# Mutating a Minibinder Against a Nocardia SmtB Homolog

The target is a homolog of the transcriptional repressor SmtB from Nocardia.

Target sequence: MGEPQSTKGSPVQRGQLALRGVDIRAWARRFDLLSDPGRLEILLCLHRCPGITVGELAAATGRTENSISQALRVLRHENFITSTRMGRAVANHLDDPIIHEVLHNIGATHD

Starting binder sequence: MEAIRELLEGLENMVKKAKAKGNKMLFEFAMSLAQVFQKYFAESEEEKELFDEAMARFDEIFNS

The two are predicted to dock like this:
């Protein structure tokens, strides 16, 4: 039973609490997983197209659905994404506030 | 302080991989990670300087 969460706190304060509650050494290990261009490409697609499916990711990246599914499994295991069943399809979403902000910043620097 | 240095070492390794692969997207991802972690982890000017110095070093690594 955790403390009731106040979702009305400042975004900075919530981000700081999340980072302080996360083992920094765990993030250092995660960097190796994130150093994969294929996984990074998938994360960028999820940022631009929340709810994208495995089939849509395969079409957008030119990779097989099996390759996409395996990459999503890794990302899901590390809690970078969540998947939600929407009828026959499975929708994929980013689920890490740090990764979301990191990818947003990359989009902002496309100039 | 020690945790921040370990984090920055991991990011430096990511930048070295980006250089080896010639992958600018991966370099930009590493730089953005450094900026976001600086924003949320660096509480003192000394800690902010560690991130600034590391990011300058990352730029030298990738662009050298």
């Amino acid at each position: 039973m955790g403390e009731p969460q106040s979702t009305k706190g400042s975004p900075v304060q919530r981000g700081q609490l999340a980072l302080r509650g996360v083992d920094i050494r765990a993030w250092a290990r995660r960097f190796d997983l994130l150093s994969d261009p294929g996984r990074l490409e998938i994360l960028l697609c999820l940022h631009r197209c929340p709810g994208i499916t495995v089939g849509e990711l395969a079409a957008a990246t030119g990779r097989t659905e099996n390759s996409i599914s395996q990459a999503l499994r890794v990302l899901r295991h590390e809690n970078f994404i969540t998947s939600t069943r929407m009828g026959r399809a499975v929708a994929n979403h980013l689920d890490d506030p740090i990764i979301h902000e990191v990818l947003h910043n990359i989009g902002a620097t496309h100039d | 302080m020690e945790a921040i240095r370990e984090l920055l070492e991991g990011l430096e390794n990511m930048v070295k991989k980006a250089k080896a692969k010639g992958n600018k997207m991966l370099f930009e991802f590493a730089m953005s990670l450094a900026q976001v972690f600086q924003k949320y982890f660096a509480e003192s000017e000394e800690e902010k300087e560690l991130f600034d110095e590391a990011m300058a070093r990352f730029d030298e690594i990738f662009n050298s």

All structures and binding outcomes described here are computed predictions, not measurements.

## 1. Positions 7, 33 and 41

The first mutant changes binder leucines 7 and 33 to arginine and phenylalanine 41 to tryptophan. It is predicted to bind far worse than the starting design, which remains the template.

In the template, Leu7 (helix 1) and Leu33 (helix 2) both rest against target Phe31, while Phe41 meets target Leu19 and Ile24. The mutant cannot be placed reliably on the target. Burying two charges against nonpolar side chains is a plausible cause, although the tryptophan may also contribute.

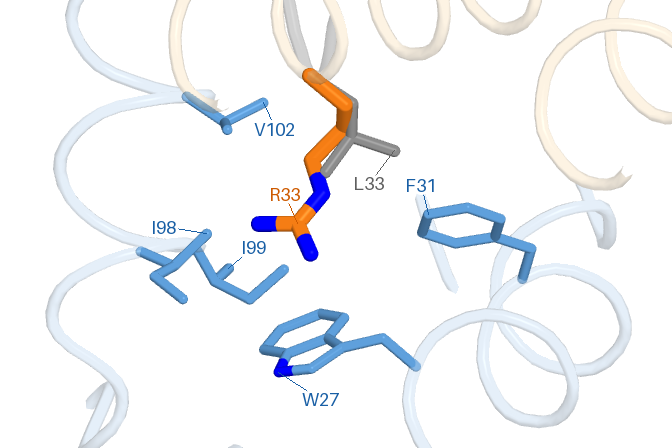
Leucine 33 to arginine, overlaid on the template's pose near target Phe31 and Val102, with the old side chain gray, the new one orange and target residues blue. Only one of the repeated predictions is pictured each time, with dashes for its possible hydrogen bonds; the discussion ignores those that don't recur across predictions.

## 2. Positions 6, 14 and 28

Glutamate 6 to tyrosine, methionine 14 to valine and glutamate 28 to leucine together rank far lower than the template.

Tyr6 lies against target Arg25 and Ala28 but cannot keep the glutamate's salt bridge to Arg25. The shorter Val14 retains target Phe31 and trades Leu34 for Ser35. Residue 28 only grazes the target in either form. Binder Lys21 and Met25 also lose contacts, so the cost may be spread over several sites.

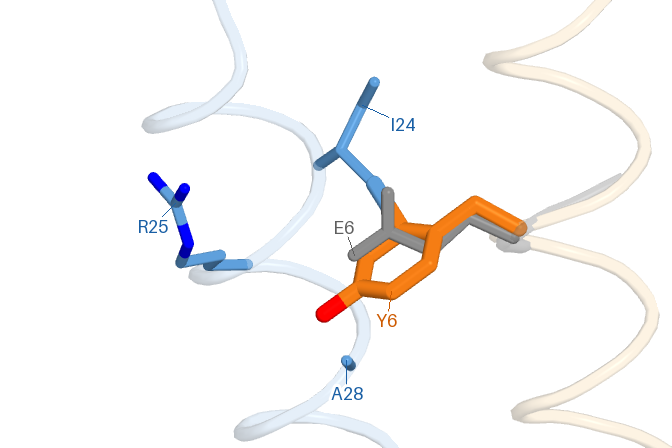
Glutamate 6 to tyrosine near target Arg25 and Ala28, with the old binder overlaid on the new pose.

## 3. Positions 29 and 37

Changing phenylalanine 29 to tyrosine and phenylalanine 37 to leucine is strongly disfavored by the calculation.

Tyr29 occupies the same pocket as the phenylalanine, among target Leu34, Leu40, Val102, Leu103 and Ile106, but brings a hydroxyl into surroundings that probably suit it poorly. Leu37 keeps target Trp27 while losing Leu19 and Ile98. The salt bridges of binder Glu6 and Lys17 disappear too. Either mutation could be responsible.

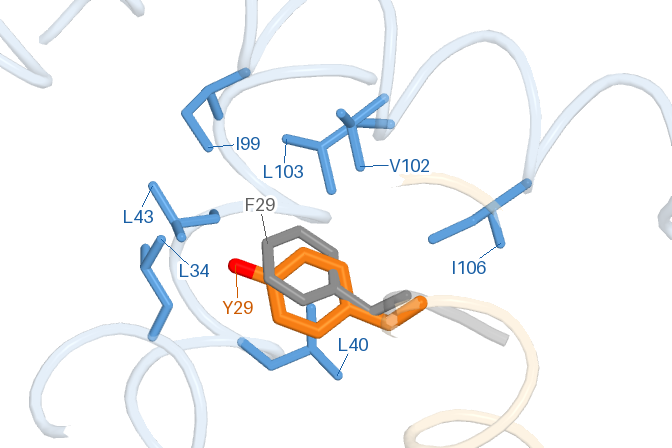
Phenylalanine 29 to tyrosine among target Leu34, Leu40, Val102, Leu103 and Ile106.

## 4. Positions 7, 29 and 41

This mutant combines leucine 7 to arginine, phenylalanine 29 to histidine and phenylalanine 41 to leucine. Predicted binding is much worse.

No dependable binding arrangement emerges, so the new contacts are unknown. Arginine and histidine both put polar groups where the template uses hydrocarbon. Arg7 is common to both mutants that cannot be placed, which makes it suspect without proving it the cause.

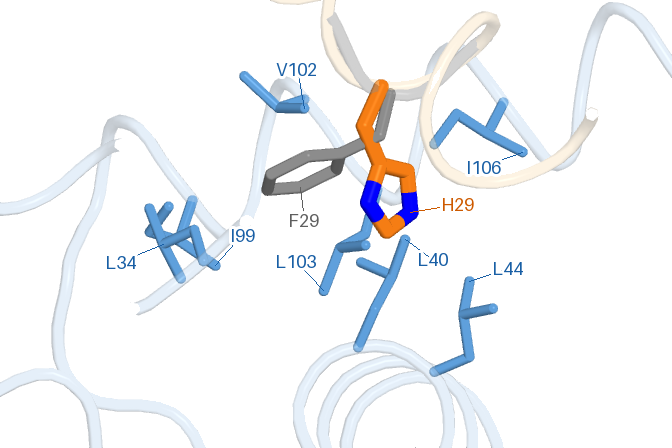
Phenylalanine 29 to histidine, overlaid on the template's pose near target Leu34, Leu40 and Val102.

## 5. Positions 36 and 43

With valine 36 changed to threonine and glutamate 43 to phenylalanine, the binder ranks lower.

Thr36 keeps target Glu101 and Val102 and adds Ile98, though its hydroxyl may be a poor match for the two nonpolar neighbors. In the loop after helix 2, Phe43 gives up a salt bridge and hardly reaches target Arg20. The starting design is still the template.

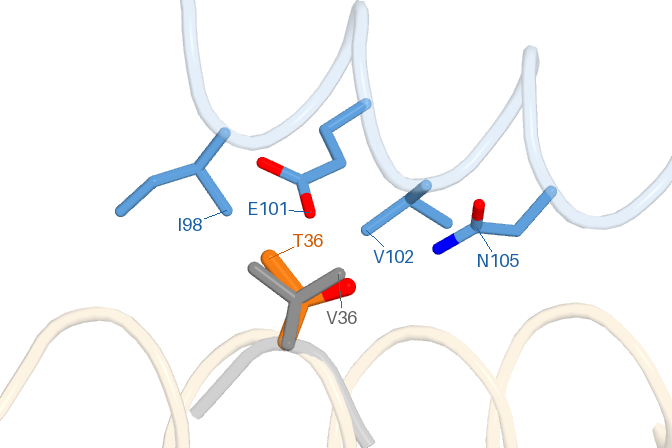
Valine 36 to threonine beside target Ile98, Glu101 and Val102.

## 6. Positions 13 and 40

Asparagine 13 to arginine, paired with tyrosine 40 to arginine, is predicted to bind better. This mutant becomes the template.

Asn13 makes no consistent contact, whereas Arg13 forms a salt bridge with target Asp32, apparently taking over from binder Lys17. Tyr40 lies against target Val12, Gly15, Gln16 and Leu19 and hydrogen-bonds to Glu101. Arg40 instead leans on target Ile98 and pairs its charge with Glu101. The backbone of binder Phe41 also gains a hydrogen bond to target Arg20. Charge complementarity may explain the gain, but the two arginines' shares cannot be separated.

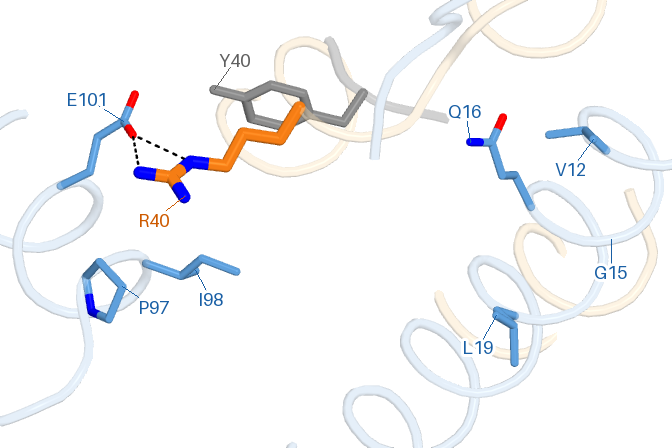
Tyrosine 40 to arginine near target Leu19, Ile98 and Glu101.

## 7. Positions 21 and 43

Lysine 21 to methionine and glutamate 43 to methionine leave the ranking essentially unchanged, and neither is kept.

Met21 touches target Pro37 just as the lysine does, suggesting that this contact needs no charge. Met43 mostly withdraws from target Arg20. Small gains and losses elsewhere appear to cancel.

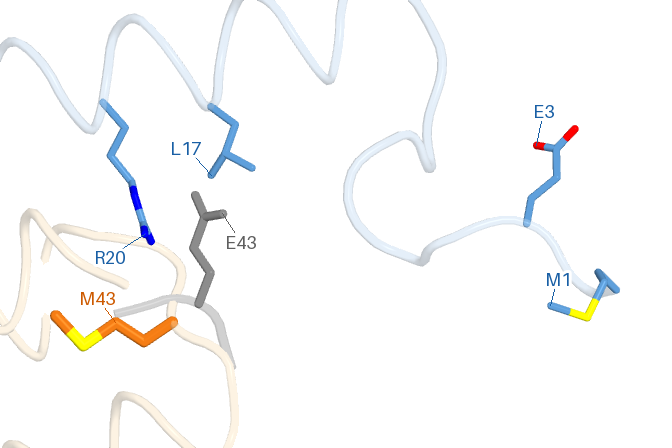
Glutamate 43 to methionine near target Arg20.

## 8. Positions 3 and 33

The calculation favors alanine 3 to proline together with leucine 33 to alanine, and both enter the template.

Pro3 keeps the alanine's contacts with target Gly21, Ile24 and Arg25. Proline is usually tolerated in a helix's first turn, where its missing amide hydrogen matters little. Ala33 still meets target Phe31 and Val102 despite its smaller size. Elsewhere, binder Leu7 reaches target Ala28, Lys17 hydrogen-bonds to the backbone of target Ser35, and Met25 reaches target Pro37. Less bulk at position 33 may let the helices settle more snugly, though proline could share the credit.

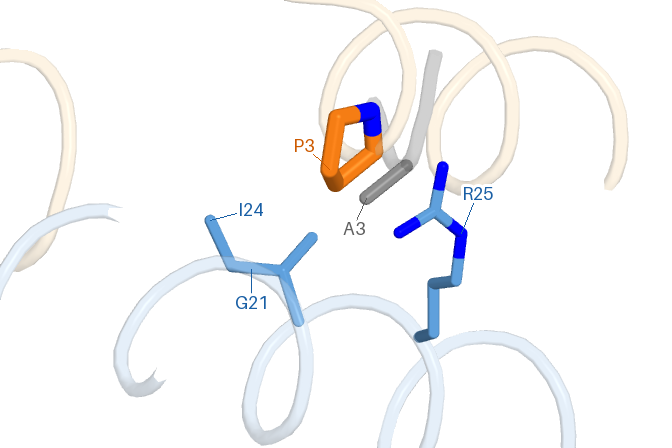
Alanine 3 to proline beside target Gly21, Ile24 and Arg25.

## 9. Positions 3 and 33

Next come proline 3 to aspartate and alanine 33 to tyrosine. This mutant ranks far below the template.

Asp3 gains a salt bridge to target Arg20 but leaves Arg25. Tyr33 keeps target Phe31 and exchanges Val102 for Trp27. Meanwhile binder Phe37 loses target Phe31, and Arg13 loses its salt bridge. A large ring at position 33 may crowd the center of the interface.

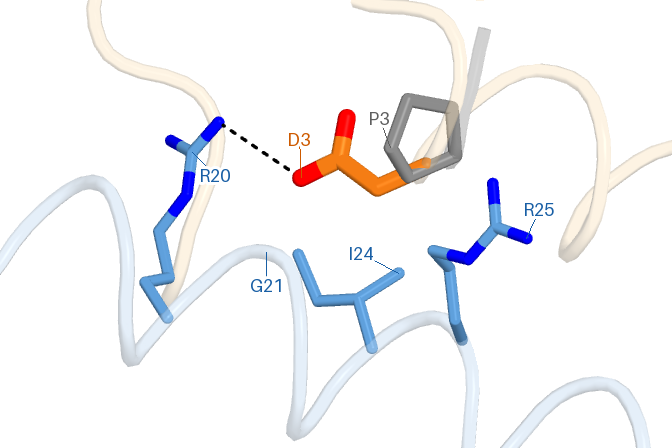
Proline 3 to aspartate near target Arg20, Gly21, Ile24 and Arg25.

## 10. Positions 29 and 33

Phenylalanine 29 to methionine, with alanine 33 back to leucine, is predicted to bind much worse.

Met29 holds target Leu34, Leu40 and Val102 but loses Phe31, Leu103 and Ile106, suggesting that a flexible chain fills the pocket less well than a ring. Leu33 has the same partners as alanine, yet the Leu7 and Lys17 contacts gained in mutant 8 vanish, consistent with a preference for small size here.

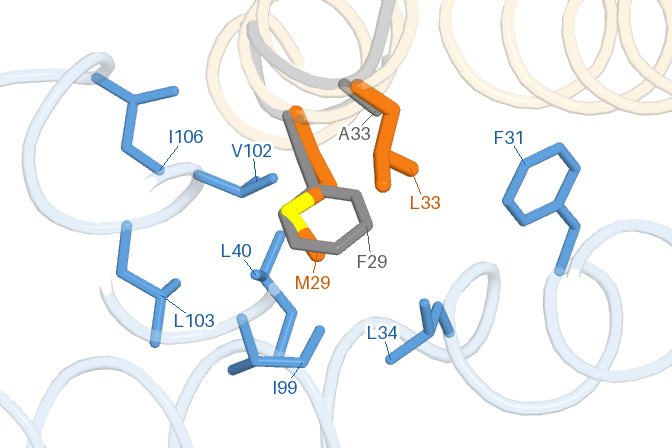
Phenylalanine 29 to methionine and alanine 33 to leucine near target Phe31, Leu34, Leu40 and Val102.

## 11. Positions 33 and 40

Alanine 33 to isoleucine and arginine 40 to histidine are jointly disfavored by the calculation.

Ile33 finds no partners beyond target Phe31 and Val102. His40 replaces the salt bridge to target Glu101 with a hydrogen bond and loses Ile98. Binder Lys17 and Met25 shed the contacts gained in mutant 8, again possibly reflecting bulk at position 33.

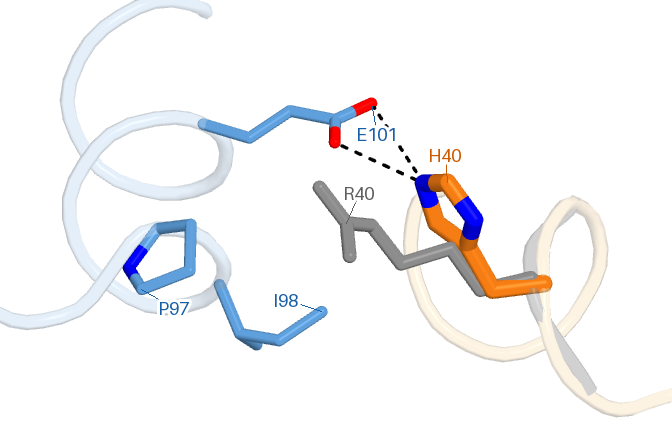
Arginine 40 to histidine near target Ile98 and Glu101.

## 12. Positions 28 and 40

When glutamate 28 is changed to alanine and arginine 40 to aspartate, the mutant ranks about level with the template, which is retained.

Residue 28 stays at the margin, near target Ile106. Asp40 loses the salt bridge and sets a negative charge beside target Glu101, while binder Gln35 gains a hydrogen bond to target Asn105. The contacts do not readily explain this tolerance. It suggests that the Arg40 salt bridge is dispensable, and that Arg13 or the removal of Tyr40 may matter more in mutant 6.

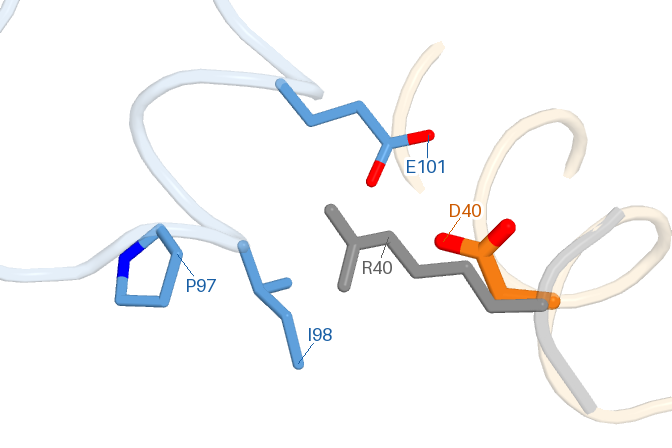
Arginine 40 to aspartate near target Ile98 and Glu101.

## 13. Positions 39 and 41

Lysine 39 to arginine and phenylalanine 41 to tyrosine make no appreciable difference to predicted binding, and are not carried forward.

Either base at position 39 pairs with target Glu101. Tyr41 preserves the contact with target Ile24 and the backbone hydrogen bond to Arg20, and adds packing against Arg20 and Asp23 and a hydrogen bond to Asp23. That bond may merely replace one with water.

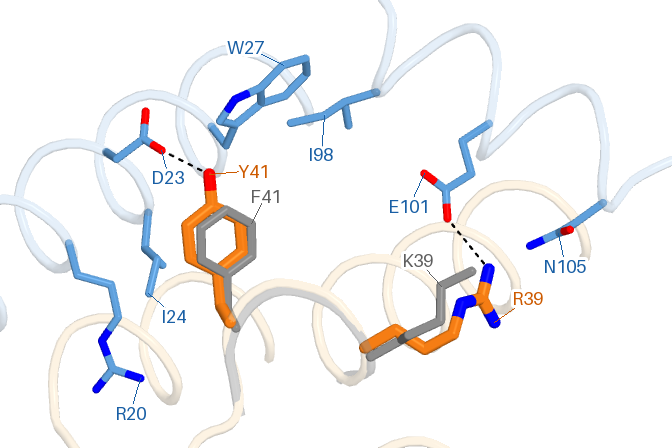
Phenylalanine 41 to tyrosine and lysine 39 to arginine near target Arg20, Asp23, Ile24 and Glu101.

## 14. Positions 29 and 43

A lower ranking follows from phenylalanine 29 to leucine plus glutamate 43 to leucine.

Leu29 retains target Leu34, Leu40 and Ile106 but loses Phe31, Val102 and Leu103. Leu43 forfeits the salt bridge to target Arg20, and binder Arg13 loses its own to target Asp32. Since methionine at 43 is tolerated in mutant 7, the underfilled pocket is the likelier cause.

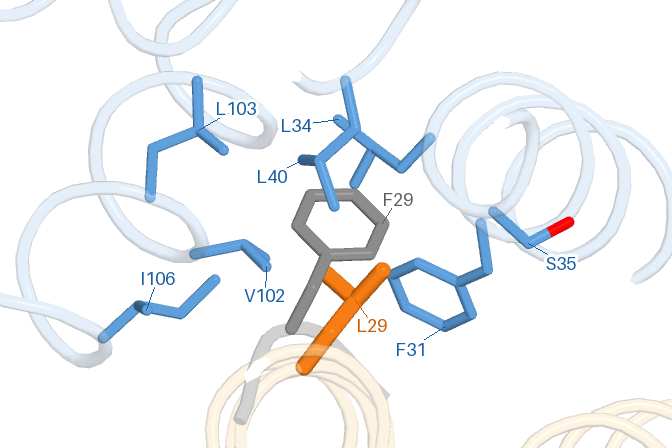
Phenylalanine 29 to leucine among target Phe31, Leu34, Leu40, Val102 and Ile106.

## 15. Positions 2 and 6

The calculation is indifferent to glutamate 2 to alanine combined with glutamate 6 to aspartate, so the template stands.

Residue 2 only brushes target Arg25 in either form. Asp6 packs less against that arginine but keeps the salt bridge, suggesting that charge matters more than length here.

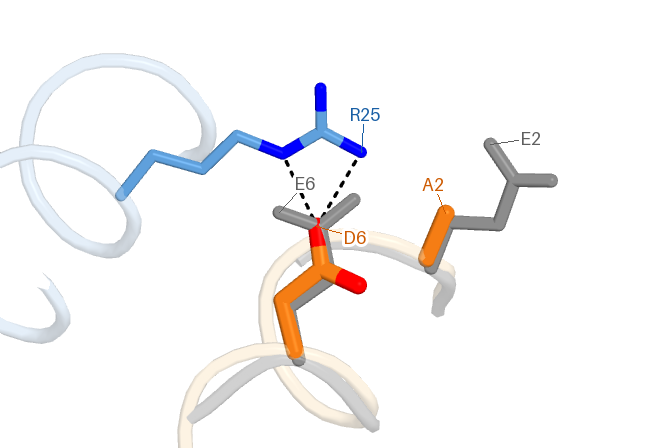
Glutamate 6 to aspartate and glutamate 2 to alanine beside target Arg25.

## 16. Positions 10, 25 and 26

Glycine 10 to alanine, methionine 25 to leucine and leucine 26 to methionine give a mutant predicted to bind better. All three are kept.

Gly10 scarcely contacts the target, whereas Ala10 sets a methyl group against target Ala28 and should also steady helix 1. In helix 2, Leu25 keeps target Leu40 and Glu41 and exchanges Pro37 for Leu44. Met26 extends beyond target Ser35 and Leu40 to Asp36 and Pro37. Binder Met14 regains target Leu34. Closer packing probably underlies the gain, though no single mutation is isolated.

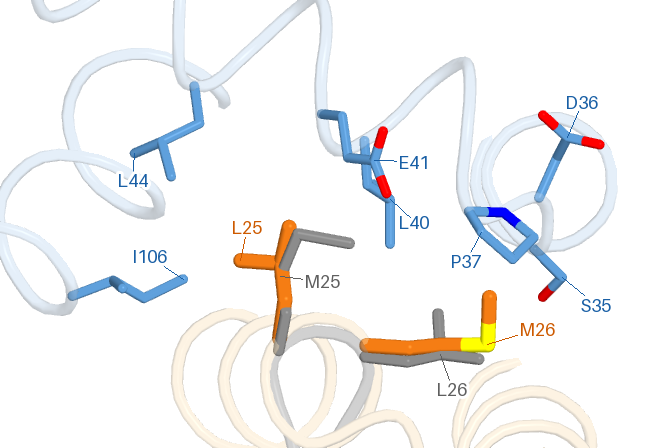
Methionine 25 to leucine and leucine 26 to methionine near target Ser35, Asp36, Pro37, Leu40 and Leu44.

## The resulting design

Mutant 16 is the best design, ranking far above the start with a confidently predicted interface. It carries Pro3, Ala10, Arg13, Leu25, Met26, Ala33 and Arg40.

Final binder sequence: MEPIRELLEALERMVKKAKAKGNKLMFEFAMSAAQVFQKRFAESEEEKELFDEAMARFDEIFNS

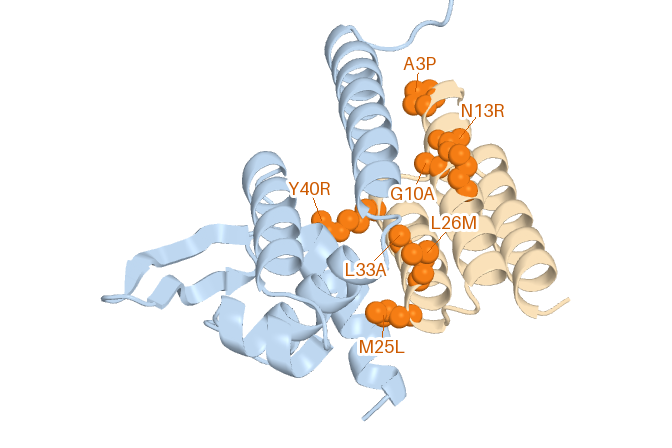
The final complex, with the target pale blue, the binder pale orange and side chains that differ from the start shown as orange spheres.

## What the target wants

The predictions favor a nonpolar core built from two binder helices. Phe29 fills the pocket around target Leu34, Leu40 and Val102, and every mutant replacing it ranks lower. Leu7, Leu11, Met14 and Phe37 surround target Phe31, with a small alanine preferred at position 33. Pro3, Ala10, Leu25 and Met26 extend the packing outward.

At the rim, the favored designs place an acid at position 6 against target Arg25, arginine at 13 against target Asp32, and a base at 39 against target Glu101. Positions 2, 21, 28 and 40 appear more forgiving.

Because mutations are tested in groups, these assignments remain inferences. The calculations argue against charge at positions 7 and 33, bulk at 33, and polar or smaller side chains at 29 and smaller ones at 37.